Scientist: The surface this nanobody covers is a patchwork of helices, strands and loops on a flavin reductase family protein from Aquibium.

The target sequence is MDPTRFRQAMRLHAAGVCIVASGSGEERHGMTVSSVTSVSAEPPLVLVCLNRNASCHDPITAAPAFSVNILAAHQTEVAMAFAGATGLSGPRKFEIGRWTQTSAPVLDTALQTLLCEPAGRHDAGTHTILIGRVVEALGSGGDGALVNFDGAMREVAASTRRAA

The starting nanobody is DVQLVESGGGLVQPGGSLRLSCAYSGSVDSIQAMDWYRQAPGKERELVAGIIINEGSKADSTNYADSVKGRFTISRDSAKNTVYLQMNSLKPEDTAVYYCNAITLDRLDVYFYWGQGTQVTVSS

Co-folded model of the target and the binder:
């Protein structure tokens, strides 16, 4: 199958926008992804697909911990910074947004941050499937979500349903 | 695919002004950010200005290199599929080839598209 046709088809599979981050200080690494999937509840596992050619691939896959920062609707700027816009590289990307250091960097205003320990990896074509065991979830929620759909970042409004 | 065509470069005296244009075509709804870079002879390509395209009613976000703040303005006309760089108070050190760049995302990867460049020469 032609890779261009495959990429075009996959644009129609809406996916939440996340930032995966690892390290501390000048060894902080992070990249925007839309490939996070929940894998299991017992044990709590997620996966993310990381391009093997990305500069953040090796440091993130080798780190003893990483975060999955699920982005809120208002967080397009930090999403684009960690996708390579703004010209910032390496640890300077963390100047965009507010980050709290734990076992991995945590984006303060994310909908949720999942703190993960590596739980396996599998190289598949151009990407590494990195599996994480979720040890903690941080954040209050309450905002809408940032979603990658059909080549654009879309804002999905928070639920307005309430228990009476 | 995204195609980019820069125009508006030329020769100008110090203190003068130029407006660069970057017309974009193809998968234009996929573009999430556009940047201007420049490269002087023997130097690395450097960011000049950037614009992050926000959906809905939010204004686009802009950023500038320190060396051009207050002199250059980036803007976008979505009806014309064009991004502009207004360059005022030009200096000899602004002499470079200026490149337009577009950033698209899909579910797995980020993609960068570049134009061919337009020469700006500032000399008396």
């Amino acid at each position: 199958m032609d890779p261009t046709r495959f990429r075009q088809a996959m644009r129609l599979h809406a996916a939440g926008v996340c930032i995966v981050a690892s390290g501390s200080g000048e060894e902080r690494h992070g990249m925007t992804v839309s490939s996070v999937t929940s894998v299991s509840a017992e044990p709590p596992l997620v996966l993310v697909c990381l391009n093997r050619n990305a500069s953040c691939h090796d440091p993130i896959t080798a780190a003893p911990a990483f975060s999955v920062n699920i982005l809120a609707a208002h967080q397009t700027e930090v999403a684009m910074a960690f996708a390579g816009a703004t010209g910032l590289s390496g640890p300077r990307k963390f100047e965009i947004g507010r980050w709290t250091q734990t076992s991995a960097p945590v984006l303060d205003t994310a909908l949720q941050t999942l703190l993960c320990e590596p739980a396996g990896r599998h190289d598949a074509g151009t990407h590494t499937i990195l599996i994480g065991r979720v040890v903690e979830a941080l954040g209050s929620g309450g905002d809408g979500a940032l979603v990658n759909f059909d080549g654009a970042m879309r804002e999905v409004a928070a639920s307005t349903r309430r228990a009476a | 695919d995204v195609q980019l065509v820069e125009s508006g470069g030329g020769l100008v005296q110090p203190g003068g002004s130029l407006r660069l244009s970057c017309a974009y075509s193809g998968s234009v709804d996929s573009i999430q950010a556009m940047d201007w870079y420049r490269q002087a002879p023997g130097k690395e390509r450097e960011l000049v200005a950037g614009i992050i395209i926000n959906e809905g009613s939010k204004a686009d976000s802009t950023n500038y290199a320190d060396s051009v703040k207050g002199r250059f303005t980036i803007s976008r006309d979505s009806a014309k599929n064009t991004v502009y760089l207004q360059m005022n108070s030009l200096k000899p050190e602004d002499t470079a080839v200026y490149y337009c760049n577009a950033i698209t995302l899909d579910r797995l990867d980020v993609y960068f598209y570049w134009g061919q460049g337009t020469q700006v020469t500032v000399s008396s």

Numbering runs sequentially along each chain, not by an antibody scheme. How should I read the results?

Colleague: Every structure and binding outcome here is computed, not measured. Each mutant is compared with the parent sequence, meaning the best design so far. Mutations are always in the binder, whose binding loops are CDR1, CDR2 and CDR3.

Scientist: Could you check whether D35F, in CDR1, gives the target a stronger partner?

Colleague: No, a far weaker one is predicted. The aspartate only grazes target A85 and T86, whereas phenylalanine rests against A85. Binder Y37 and F112 gain contacts nearby, but binder L105 loses target M80. The bulky ring may shift how the binder sits.

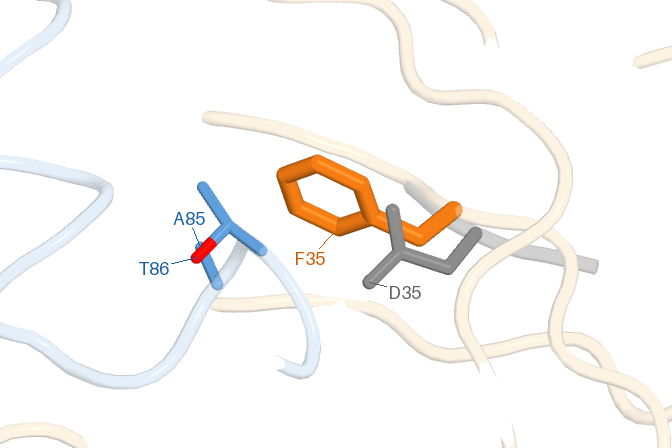
D35F beside target A85 and T86, with the old side chain gray, the new one orange and target residues blue. Each close-up shows one of several predicted models, with close polar atoms joined by dashes; the text goes by what most predictions agree on, which may be fewer bonds.

Scientist: Does L105Y, in CDR3, tend to improve or spoil binding?

Colleague: It tends to spoil predicted binding. Leucine lies against target M80 and M153, a good hydrophobic match. Tyrosine keeps M153, leaves M80 and reaches target T32, V33, S34 and N148, hydrogen bonding to V33 and S34. These richer contacts don't explain the decline.

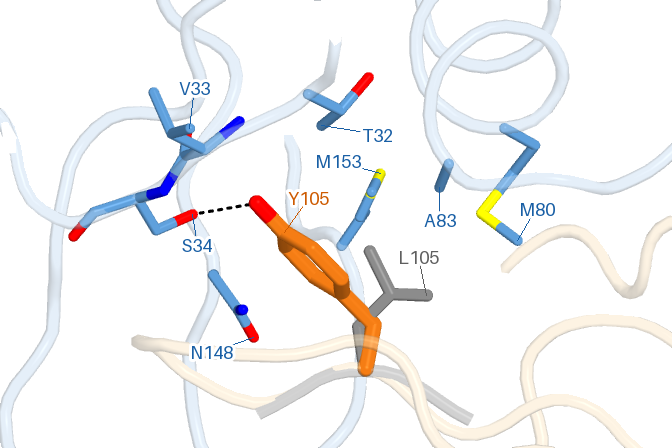
L105Y among target T32, V33, S34, M80, N148 and M153.

Scientist: Is binding enhanced by D109S/Y111Q/F112L, all in CDR3?

Colleague: No, it is predicted to be greatly diminished. In the parent sequence, D109 hydrogen bonds to target N51 and H127, Y111 leans on and hydrogen bonds to target R7, and F112 covers target G84. The mutant cannot be placed reliably, so its contacts are unknown and no single mutation takes the blame.

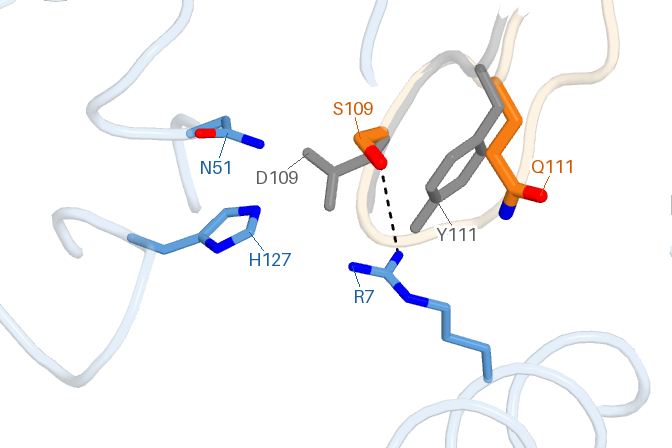
D109S and Y111Q with target R7, N51 and H127.

Scientist: Would A33Q/L105S/D109Q be a stronger or a weaker candidate?

Colleague: Far weaker, the predictions suggest. A33, in CDR1, originally skims target M80 and A85, while L105 and D109 make the contacts just described. Again, no dependable binding arrangement emerges. Losing leucine's hydrophobic bulk could contribute, but the effects cannot be separated.

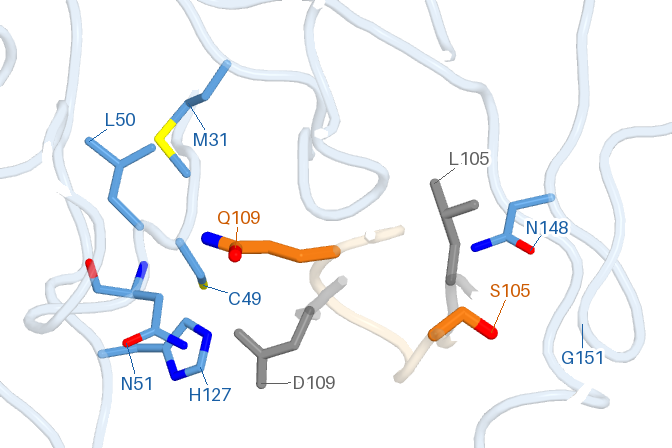
D109Q and L105S with target N51, H127, N148 and G151.

Scientist: Does Y111L, in CDR3, give the target a stronger partner?

Colleague: No, a roughly equivalent one is predicted. Leucine lacks tyrosine's hydrogen bond to target R7 and hardly reaches it, while binder D106 gains contact there, perhaps compensating. Binder S30 also loses its bond to target R11, and binder R107 its packing against target H13. The parent sequence stays.

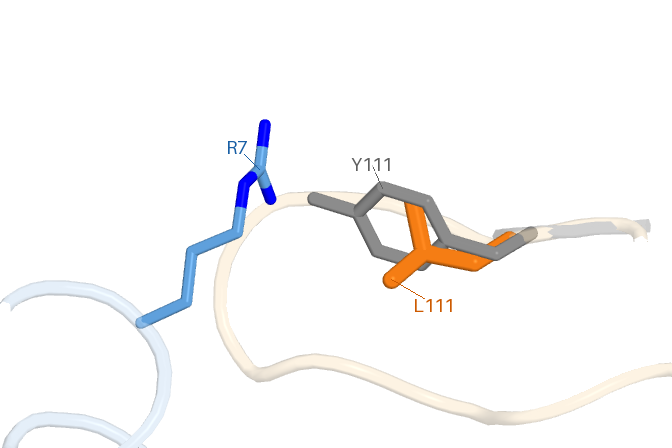
Y111L next to target R7.

Scientist: Could you tell me whether Q32L/I53L/Y113W, one mutation in each CDR, improves or spoils binding?

Colleague: It spoils modelled binding badly. Binder Q32 hydrogen bonds to the backbone of target G151 and M153, which a leucine side chain cannot do, although it still meets target M80. Binder positions 53 and 113 have no lasting contact before or after. Elsewhere, binder Y111 loses its bond to target R7. The missing backbone bonds are a plausible cause, but Q32L is not isolated.

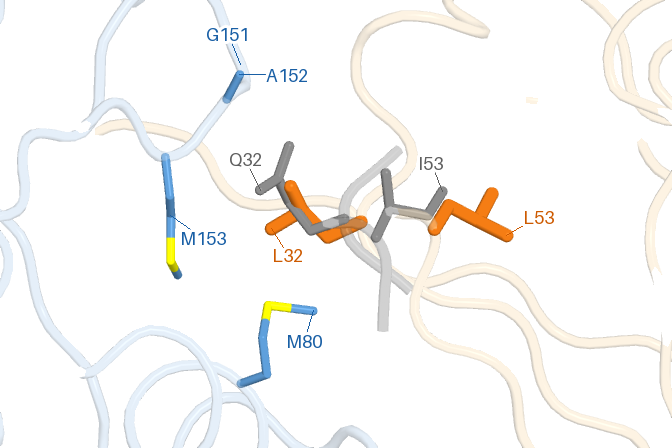
Q32L and I53L with target M80, G151, A152 and M153.

Scientist: Is binding enhanced by the CDR3 mutant D109E/Y111K/Y113F?

Colleague: No, computed binding is sharply diminished. Glutamate fails to keep aspartate's bonds to target N51 and H127, lysine puts a positive charge beside target R7, and binder position 113 still makes no steady contact. Binder D106 also loses its bond to target N148. Repulsion from the arginine probably contributes.

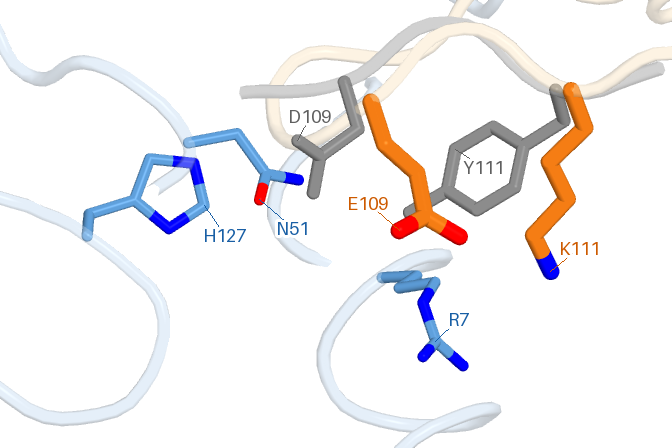
D109E and Y111K near target R7, N51 and H127.

Scientist: Would D29T/D35S/D106Y, spanning CDR1 and CDR3, be a stronger or a weaker candidate?

Colleague: Weaker, by prediction. Both CDR1 positions go from glancing contacts to hydrogen bonds, threonine with target R11 and serine with the backbone of target A85. Tyrosine lies against target R7 and R11, but gives up D106's salt bridge to R7 and backbone bond to target N148. Losing an acid beside these arginines may outweigh the gains.

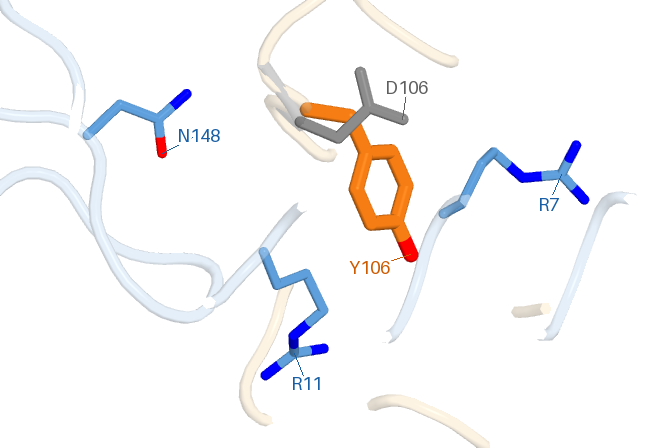
D106Y with target R7, R11 and N148.

Scientist: Could you check whether L108F, in CDR3, makes a stronger partner than the parent sequence?

Colleague: Yes, a stronger partner is predicted. Leucine rests on target H127. Phenylalanine settles against target F6, R7 and M10, while its backbone hydrogen bonds to H127. The larger aromatic ring seems to suit the nonpolar surfaces along that helix. L108F is carried forward.

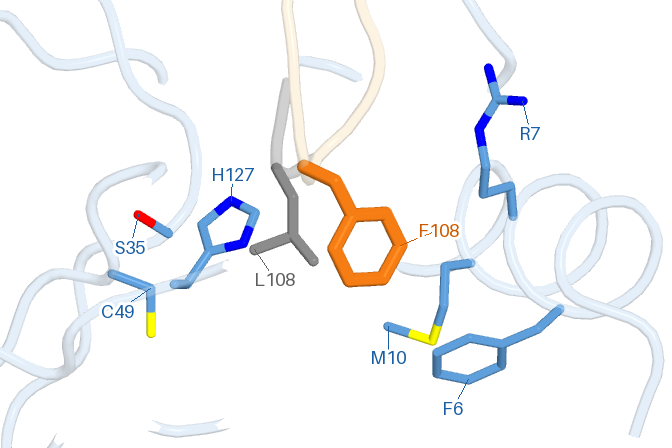
L108F among target F6, R7, M10 and H127.

Scientist: Does E55H, in CDR2, tend to improve or spoil binding?

Colleague: It seems to do neither in the predictions. Glutamate forms a salt bridge with target R154, whereas histidine merely brushes target A152. That bridge apparently adds little, as is common where water competes for the charges. The mutation is not adopted here.

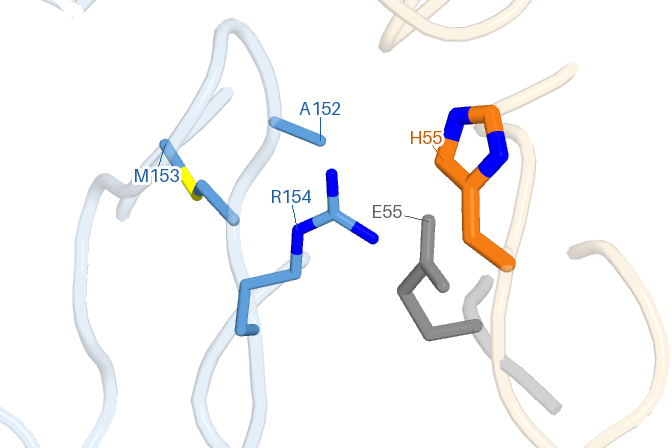
E55H beside target A152, M153 and R154.

Scientist: Is binding enhanced by Q32N/E55H/V110S, which alters every CDR?

Colleague: Yes, predicted binding is enhanced. In the parent sequence, Q32 lies against target M80 and A152. Asparagine keeps M80 and bonds to the backbone of target G151 and M153, as glutamine does in the starting design. Histidine trades the target R154 bridge for packing against A152. Where valine simply touches target A83, serine hydrogen bonds to its backbone, and binder S57 gains a bond to target E155. Since E55H alone is neutral, the backbone bonds may be what helps. All three mutations are kept.

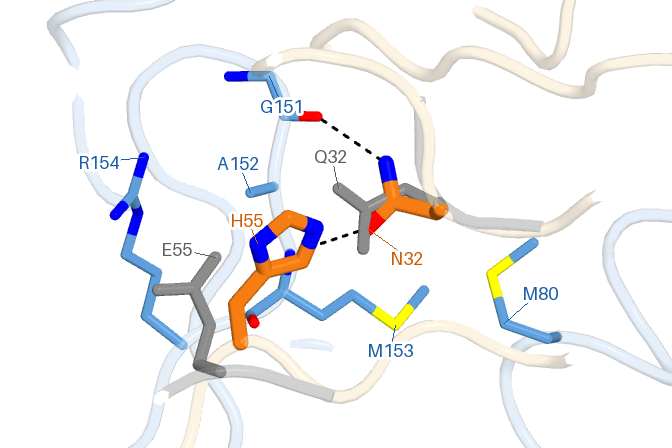
Q32N and E55H with target M80, G151, A152, M153 and R154.

Scientist: Would N54I/D109G/S110L be a stronger or a weaker candidate?

Colleague: Much weaker, as modelled. Position 54, in CDR2, loses its faint contact with target T76 and E155, and glycine gives up aspartate's bond to target N51. Leucine touches target A83 but cannot reproduce serine's hydrogen bond. Binder L105 also leaves target M153. Lost polar contacts may matter, though the blame cannot be apportioned.

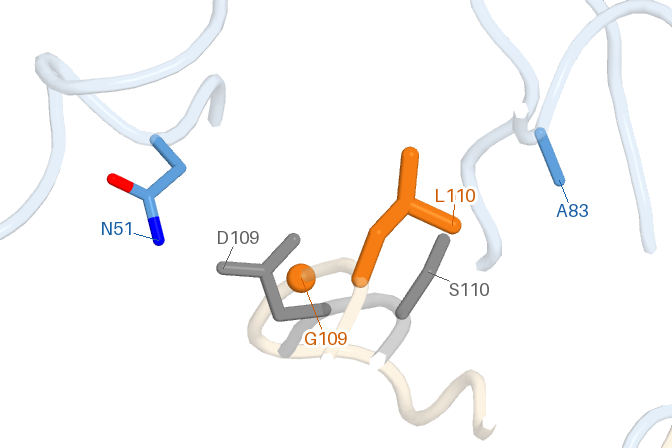
S110L and D109G near target N51 and A83.

Scientist: Does R107P, in CDR3, give the target a stronger partner?

Colleague: No, a weaker one is expected. Arginine stretches along target M10, H13 and A15, hydrogen bonding to H13 and the backbone of target S34. Proline retains only M10, presumably because it lacks both the reach and the hydrogen bond donors.

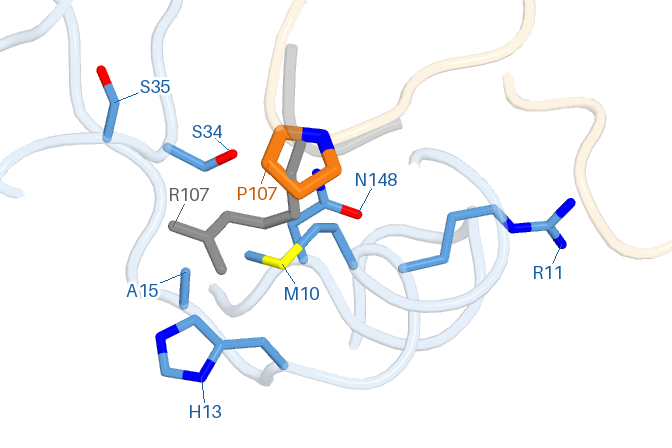
R107P with target M10, H13, A15 and S34.

Scientist: Could you tell me whether D29G/L105H/D109G improves or spoils binding?

Colleague: It improves computed binding. Binder position 29 stays on the fringe, near target D150 and A152, and position 109 loses its bond to target N51. Histidine keeps leucine's contact with target M153, adds target T32 and V33, and hydrogen bonds to target S34 and, through its backbone, N148. Binder D106 loses its own N148 bond but gains a salt bridge to target R11.

Tyrosine reaches much the same patch yet fares worse, so perhaps the smaller ring fits better, or the glycines let the loops adjust. All three mutations enter the parent sequence, with no individual credit.

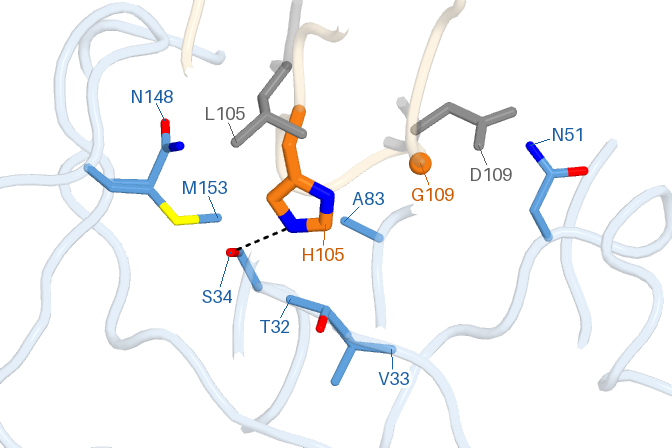
L105H and D109G with target T32, V33, S34, N51, N148 and M153.

Scientist: Is binding enhanced by I52Y/I53N/Y111D, in CDR2 and CDR3?

Colleague: No, it is predicted to fall steeply. Tyrosine keeps I52's contacts with target E77 and M80 and adds target T76, which binder position 53 only skims either way. Aspartate replaces Y111's packing and hydrogen bond with a salt bridge to target R7. Those changes look reasonable, but binder N32 loses its hold on target M153, and binder S30 leaves target G151. Disturbing CDR1 may cost more than the new contacts provide.

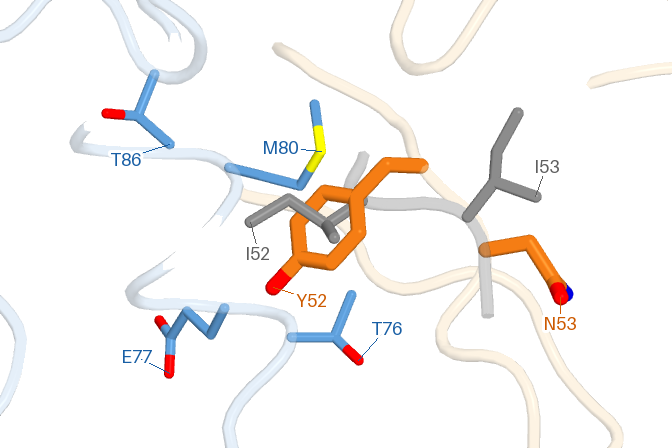
I52Y and I53N beside target T76, E77 and M80.

Scientist: Would R107Y be a stronger or a weaker candidate?

Colleague: Weaker, it seems from the predictions. Tyrosine still lies against target M10, H13 and S34, and adds target S35, but arginine's hydrogen bonds to M10 and H13 disappear. So does the bridge from binder D106 to target R11. As with proline, packing appears unable to replace those bonds.

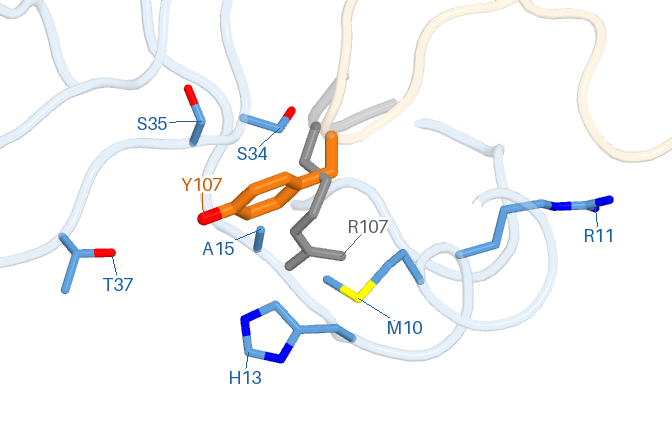
R107Y among target M10, R11, H13, S34 and S35.

Scientist: Which design comes out best overall?

Colleague: The one carrying D29G/Q32N/E55H/L105H/L108F/D109G/V110S. It is predicted to bind far better than the starting nanobody, with a confidently modelled interface.

Its sequence is DVQLVESGGGLVQPGGSLRLSCAYSGSVGSINAMDWYRQAPGKERELVAGIIINHGSKADSTNYADSVKGRFTISRDSAKNTVYLQMNSLKPEDTAVYYCNAITHDRFGSYFYWGQGTQVTVSS

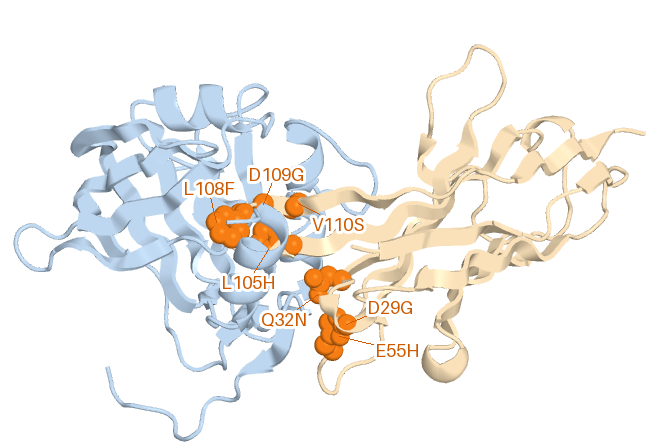
The whole final complex, with the target pale blue, the binder pale orange and side chains that differ from the start as orange spheres.

Scientist: So what does this target want from a binder?

Colleague: The predictions favor an interface carried mainly by CDR3. Single mutations give the clearest lessons: phenylalanine at binder position 108 against target F6, R7 and M10, and arginine at 107 to hydrogen bond around target H13.

Combined mutations suggest, less firmly, an acid at binder position 106 facing target R7 and R11, and histidine at 105 near target S34, accompanied by glycines at 29 and 109. Small polar side chains seem to suit the exposed target backbone, with binder N32 bonding to target G151 and M153, and binder S110 to target A83. Hydrophobic binder residues I52 and I103 cover target M80, while binder L47 and F112 rest on the adjoining loop.

On the binder, the predictions argue against phenylalanine at 35, tyrosine at 105, proline or tyrosine at 107, and probably a positive charge at 111. They favor adding contacts while preserving the useful ones, since a side chain that touches more of the target can still make a poorer design.